Mutating an antibody Fv against FecR

The target was the iron dicitrate transport regulator FecR from Pseudomonadota, possibly a single domain of it.

Target sequence: MEPWPADRQRQRLDDFVAELGRYRQGWLRCDPAVGHLRISGTFALGDSEQTLQALVDALPIRAQRRTRFWVTLTAA

Starting Fv, numbered sequentially along each chain: VH: QVHLEESGGGLVKPGGSLRLSCVASGFTFSSYDMSWIRQAPGKGLEWLSYISKDGSEISNADSMKGRFTISRDNARSSLYLQVHSLRVEDTAVYYCARDSLLSPFSPLVFDHWGQGTLVTVSS VL: QSALTQPPSASGTPGQRVTISCSGSSSKSVIDSVHWYQQLPGTAPKLLIYSTYKRPSGVPDRFSGSRSGTSASLAISGLRSEDEADYYCAAFDNSVDGAVFGTGTKVTVL

The two are predicted to dock like this:
């Protein structure tokens, strides 16, 4: 993960997940409990699995396949 | 040692029905989501239907909606596909496939397949 | 109609490198995670590459996956006669809420 940040980079996780979801094949959501977390740095949108791994590595969250085809980011 | 074995295929007339079965061994069947995929002779692969590990979630391809019923019996380590109103274009080898746990981010990655069972729909 | 596009065939001589492209359907131009399956004649498909780059246990490293722009690729280096098979890419497609497979590529070893 790149060191932080451009000033614009204190983006809410739920806003970023919504943006990433538009470039991903597969349903993606953020549990409201973690949606407020802020992210900074450079994230690629064209390779969603690598980006999701980077988020899981940087924040206290995990990815879970819960309902059908949904991947949900939840509290770790 | 993971093994999936389909059965129940055969020759059937248009409008008929068949029940396809898939028996699993060598892994904990109830821990895995499962799918059916088919392949018409000389053609490519077509995903048909999905069922979650506890049986509570089902998804069917649009072309199969209303004619196929996927189910599972975890106590017998078995997956089923009931097919109704068969048409000539349903002629194919039908595979059961295990949905992989290799990635937490990607569903419908099929890491093990059975040998297939042939369904021939002909008058 | 929702199928991923692959060239219908590819060929090489033993020891050469063969690549197979996989691109999105008319409803989606951008590929995300792509998986690859090998189907030897008369057999069921076998998972070869998952999540674009990753090899499951038992798949030799002469099989590799990559992506470039709007497409994904499978590469077979050190081509062997036993690699003669059909190869299918696959991906999740939001528009069908399920999996879609590529049109398939027959690899011939000359």

All structures and outcomes here are computed predictions, untested by experiment.

For the first candidate, heavy Y50R with heavy S103N, predicted binding deteriorated sharply from the starting design, which served as the template. Heavy Tyr50 in CDR-H2 had rested against target Arg68 and Phe69, and heavy Ser103 in CDR-H3 had hydrogen-bonded to target Glu49. The candidate could not be placed reliably. An arginine facing Arg68 might have been repelled, though either mutation could have been responsible.

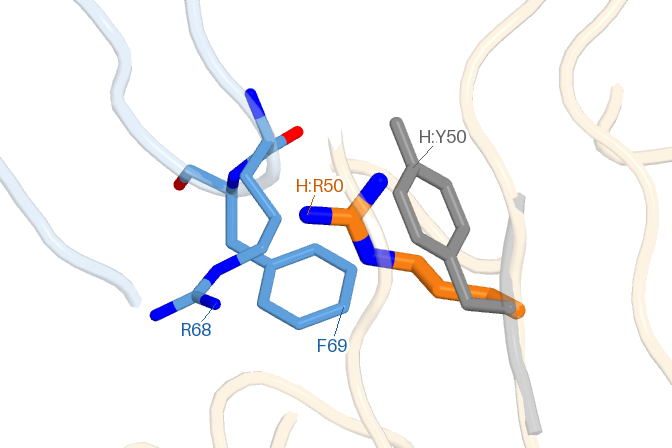
Heavy Y50R laid onto the template's pose near target Arg68 and Phe69, with the old side chain gray, the new one orange and target residues blue. These views use one predicted model apiece and draw its polar contacts as dashes; the text counts only contacts that most of the models share.

Light F92H with light D93S, both in CDR-L3, was predicted to bind less tightly than the template. Light Phe92 had nestled against target Gln25, Gly26, Trp27 and Phe69, while light Asp93 only grazed Gln25. The new pose was uncertain, but polar histidine may have suited that aromatic patch less well.

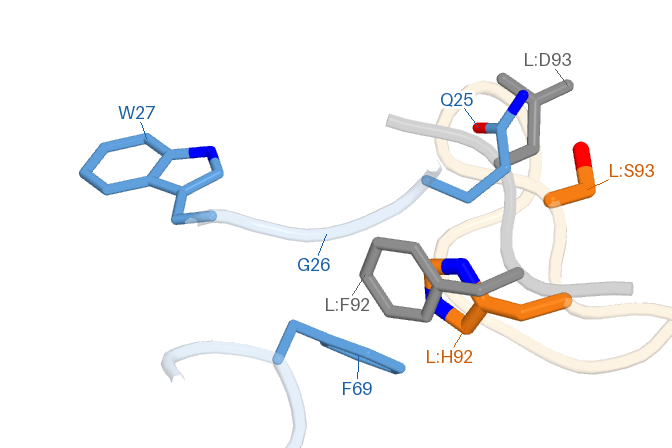
Light F92H and D93S with target Gln25, Gly26, Trp27 and Phe69.

Benchmarked against the template, heavy P104T with light Y53L ranked far lower for predicted binding. Heavy Pro104 in CDR-H3 had skimmed target Ala63, Arg65 and Val71, and light Tyr53 in CDR-L2 had hydrogen-bonded to target Asp47. Leucine cannot make that bond, although without a dependable pose the cause remained open.

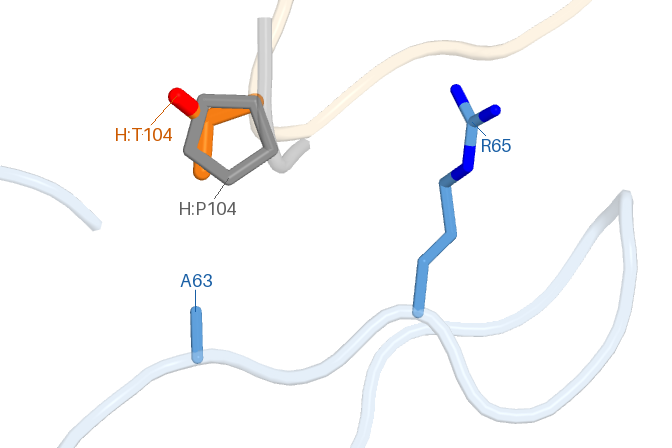
Heavy P104T beside target Ala63 and Arg65.

Light D32N with light N94D probably impaired binding severely. Light Asp32 in CDR-L1 had hydrogen-bonded to target Ser48 and the Gln25 backbone, despite lying near negatively charged Asp47. Light Asn94 in CDR-L3 had bonded to the backbone of target Arg24 and Gly26. No clear pose emerged. These swaps preserve shape but alter hydrogen-bond donors and acceptors, which may have disrupted the network.

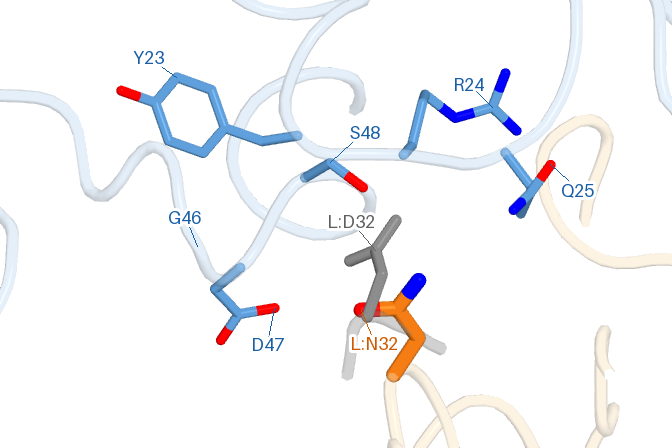
Light D32N among target Tyr23, Arg24, Gln25, Gly46, Asp47 and Ser48.

With heavy F105V and light S51T, modelled binding fell steeply. Heavy Phe105 in CDR-H3 had lain among target Glu49, Leu52, Gln53 and Ala63, and light Ser51 in CDR-L2 had hydrogen-bonded to Glu49. The pose was unresolved. Valine might have underfilled the ring's space, or threonine's extra methyl might have crowded its surroundings.

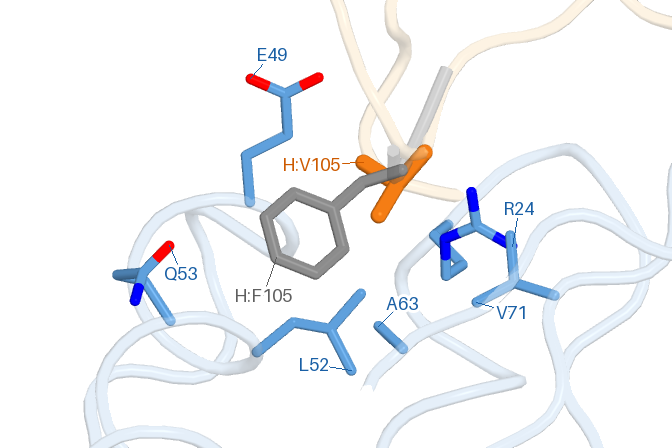
Heavy F105V among target Arg24, Glu49, Leu52, Gln53, Ala63 and Val71.

The candidate carrying light S51Y and light N94S was expected to bind far less tightly than the template, and had no trustworthy pose. Tyrosine was plausibly too long to reproduce light Ser51's bond to target Glu49, and serine too short to replace light Asn94 along the target's Arg24 to Trp27 loop.

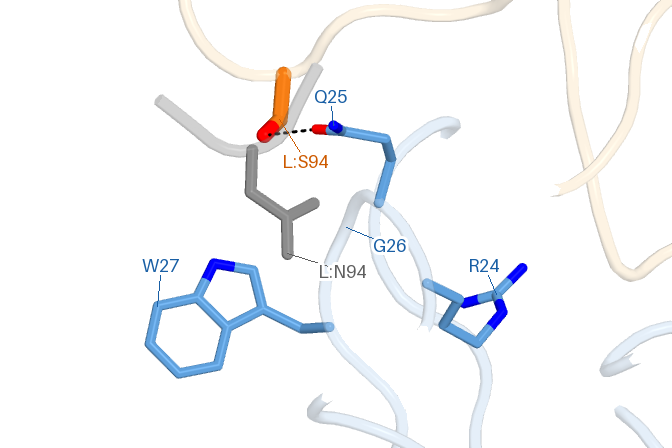
Light N94S beside target Arg24, Gln25, Gly26 and Trp27.

Set against the template, heavy P104I with light D93Y ranked higher for predicted binding. Where proline had hardly reached the target, heavy Ile104 lay against Ala63, Gln64 and Arg65. Light Tyr93 likewise made fuller contact with target Gln25. The added packing apparently outweighed losses that included heavy Asp33's salt bridge to target Arg65. Both mutations entered the template, their separate contributions unknown.

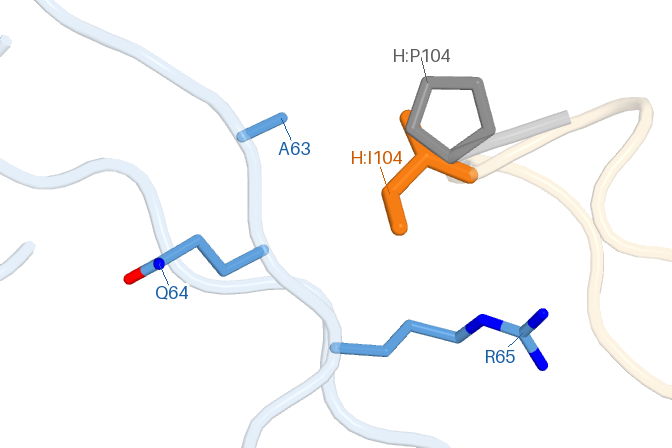
Heavy P104I beside target Ala63, Gln64 and Arg65.

Light S29N probably impaired binding. Neither serine nor asparagine at this CDR-L1 position touched the target consistently, so direct contacts did not explain the result. Elsewhere, heavy Ser59 lost contact with target Arg68 and light Asp97 lost its hydrogen bond to target Trp27, suggesting an indirect effect.

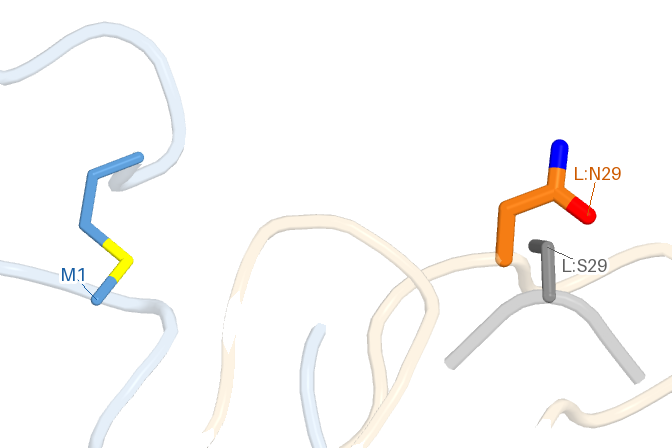
Light S29N with target Met1.

For heavy S59N with light Y53K, binding probably deteriorated. Light Lys53 formed a salt bridge with target Asp47, which tyrosine only brushed in this template. However, heavy Asn59 in CDR-H2 kept serine's contact with target Phe69 but not Arg68, and heavy Tyr50 and Ile58 also lost their hold on Arg68. The new charge pair seemingly could not compensate.

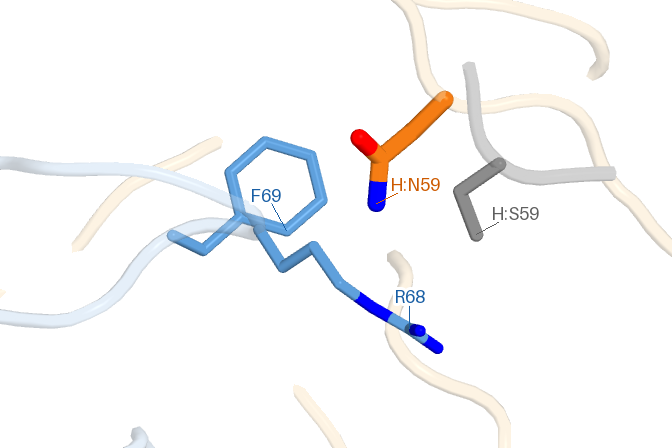
Heavy S59N beside target Arg68 and Phe69.

Heavy S100Y with light F92I was predicted to bind much less tightly than the template. Heavy Ser100 in CDR-H3 had only grazed target Arg65, whereas light Phe92 had met target Gly26, Trp27 and Phe69. No reliable pose was found, but branched isoleucine may have been a poor substitute for a flat ring.

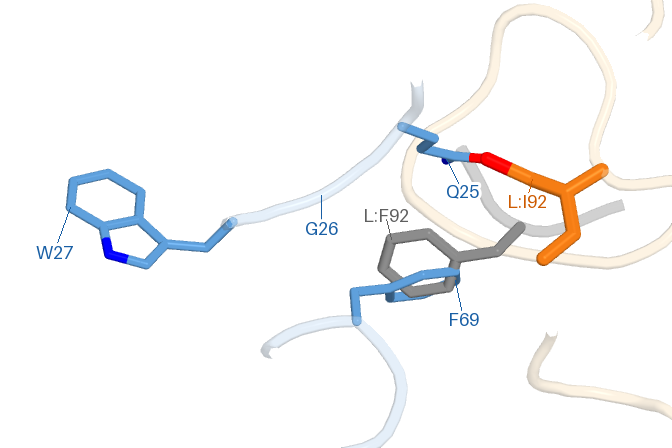
Light F92I with target Gln25, Gly26, Trp27 and Phe69.

Compared with the template, heavy S103N with heavy S106D ranked far lower for predicted binding. Both CDR-H3 serines had hydrogen-bonded to target Glu49. The candidate's placement was uncertain, but aspartate would have replaced a donor with a negative charge beside that glutamate, a likely source of repulsion.

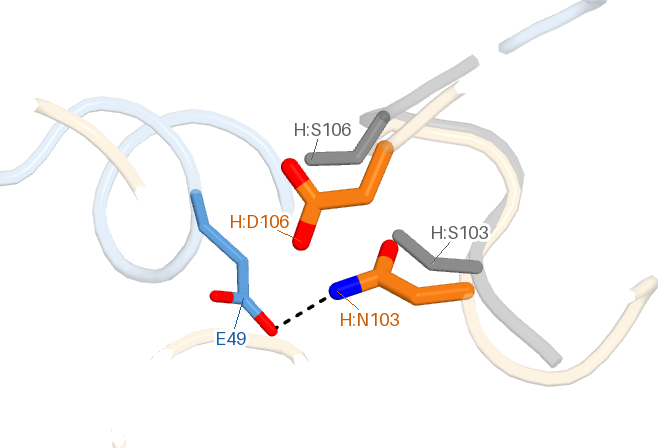
Heavy S106D and S103N beside target Glu49.

Heavy S106T with light F92G probably impaired binding greatly. Heavy Thr106 kept the hydrogen bond to target Glu49, but light Gly92 lost the ring's contacts and merely skimmed target Gln25. The pose shifted, and heavy Glu57, Ile58 and Ser59 lost contacts with target Arg68. Removing the ring seemed the likelier cause, though it was not tested alone.

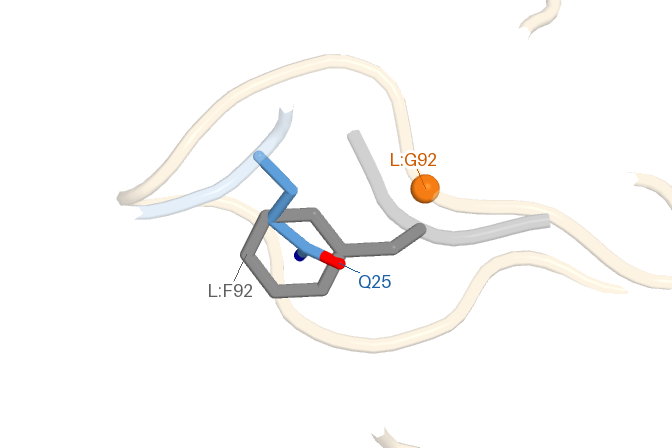
Light F92G near target Gln25, with the old binder laid onto the new pose.

For heavy S100K with heavy F105Y, predicted binding dropped sharply, and the pose was indeterminate. Lysine would have brought positive charge near target Arg65. Tyrosine would have added a hydroxyl where heavy Phe105 met target Leu52 and Ala63, perhaps without room or a bonding partner.

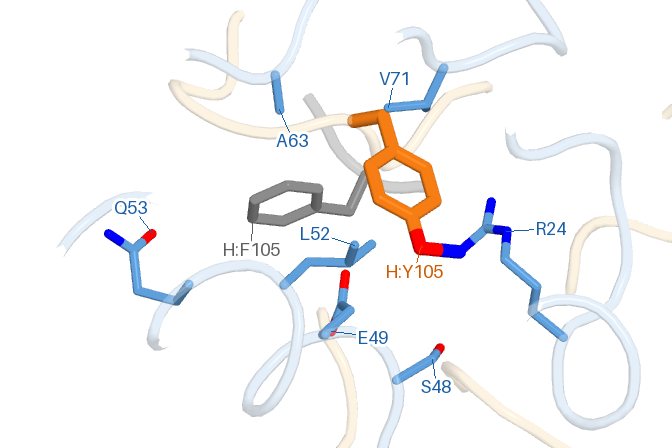
Heavy F105Y among target Arg24, Ser48, Glu49, Leu52, Gln53, Ala63 and Val71.

Taken alone, heavy Y50W was predicted to bind more tightly than the template. Tryptophan retained tyrosine's contacts with target Arg68 and Phe69, and its broader ring plausibly covered them better. Heavy Glu57 gained contact with target Thr67 and a hydrogen bond to the Arg68 backbone, while heavy Ser59 lost contact with Arg68. The mutation joined the template.

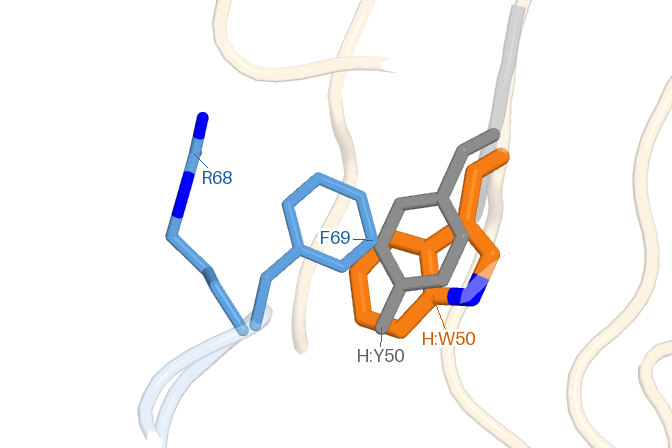
Heavy Y50W beside target Arg68 and Phe69.

Benchmarked against that template, heavy P107A with light I31L ranked higher for predicted binding. Heavy Ala107 in CDR-H3 touched target Arg65 and Phe69 as proline had, and light position 31 in CDR-L1 still made no lasting contact. The gains lay elsewhere: light Val30 met target Arg24, light Tyr53 settled against target Asp47, and light Arg67 formed a salt bridge with it. Light Asp32 also no longer sat close to Asp47's like charge. The loops may have adjusted subtly, and both mutations were kept.

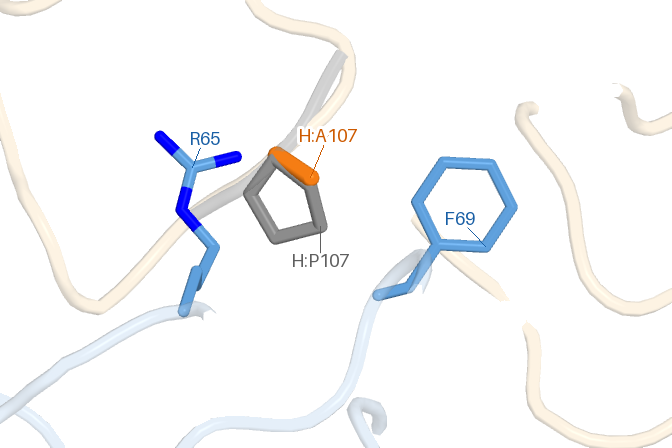
Heavy P107A beside target Arg65 and Phe69.

Heavy L108D with light Y53W probably weakened binding greatly. Heavy position 108 in CDR-H3 traded hydrophobic contact with target Phe69 for a salt bridge to target Arg68, while heavy Trp50 lost Phe69 and heavy Glu57 lost Arg68. Light Trp53 hardly reached target Asp47, forfeiting tyrosine's hydrogen bond. One new salt bridge apparently could not repay those losses.

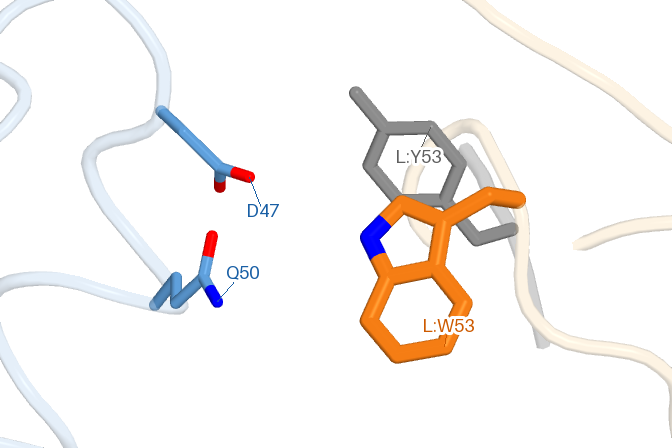
Light Y53W near target Asp47 and Gln50.

With heavy S100G and heavy F105M, modelled binding deteriorated markedly. Heavy Gly100 lost serine's faint contact with target Arg65. Heavy Met105 still touched target Glu49 and Leu52 and reached Arg24 and Val71, but gave up Gln53, Ala63 and the backbone hydrogen bond to Arg24. Light Ser33 also lost its bond to Glu49. Despite new light-chain salt bridges, the more flexible residues may have anchored CDR-H3 less well.

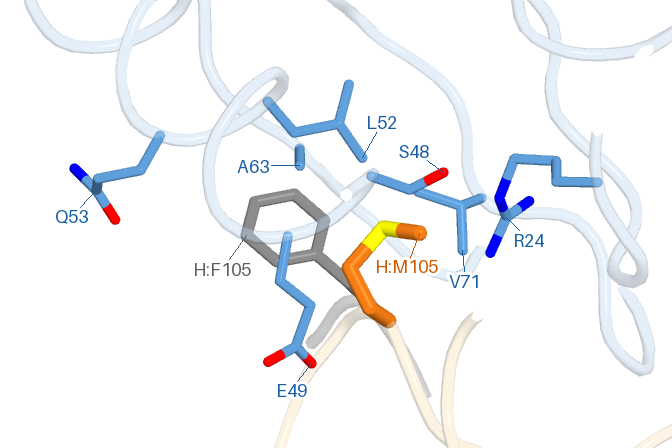
Heavy F105M among target Arg24, Ser48, Glu49, Leu52, Gln53, Ala63 and Val71.

The best design therefore carried heavy Y50W, P104I and P107A with light I31L and D93Y. It ranked far above the start for predicted binding, and its interface was modelled with confidence.

Final sequence: VH: QVHLEESGGGLVKPGGSLRLSCVASGFTFSSYDMSWIRQAPGKGLEWLSWISKDGSEISNADSMKGRFTISRDNARSSLYLQVHSLRVEDTAVYYCARDSLLSIFSALVFDHWGQGTLVTVSS VL: QSALTQPPSASGTPGQRVTISCSGSSSKSVLDSVHWYQQLPGTAPKLLIYSTYKRPSGVPDRFSGSRSGTSASLAISGLRSEDEADYYCAAFYNSVDGAVFGTGTKVTVL

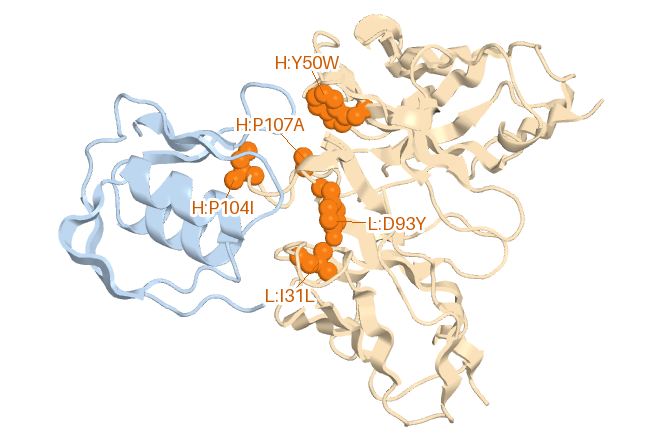
The final complex, with the target pale blue, the binder pale orange and side chains that differ from the start as orange spheres.

The predictions favored aromatic and hydrophobic side chains around target Phe69: tryptophan at heavy 50, which also met Arg68, leucine at heavy 108, and phenylalanine at light 92, which also met Trp27. They favored phenylalanine at heavy 105 against the target's Glu49 to Gln53 helix. Fuller packing from heavy Ile104 and light Tyr93 helped as a pair, as did heavy Ala107 with light Leu31.

Among polar contacts, the favored design surrounded target Glu49 with small hydroxyl donors, the serines at heavy 103 and 106 and light 33 and 51. Light Tyr53 and Arg67 held target Asp47, light Asp32 and Asn94 bonded to the target backbone at Gln25 and Gly26, and heavy Asp99 and light Asp97 paired with target Arg65 and Arg68 respectively.

The predictions argued against replacing either phenylalanine or heavy Ser100, placing like charges near target Glu49, Arg65 or Arg68, and accepting a new salt bridge at the cost of existing packing. Because most mutations came in pairs, these cautions were inferences about each position and not isolated effects.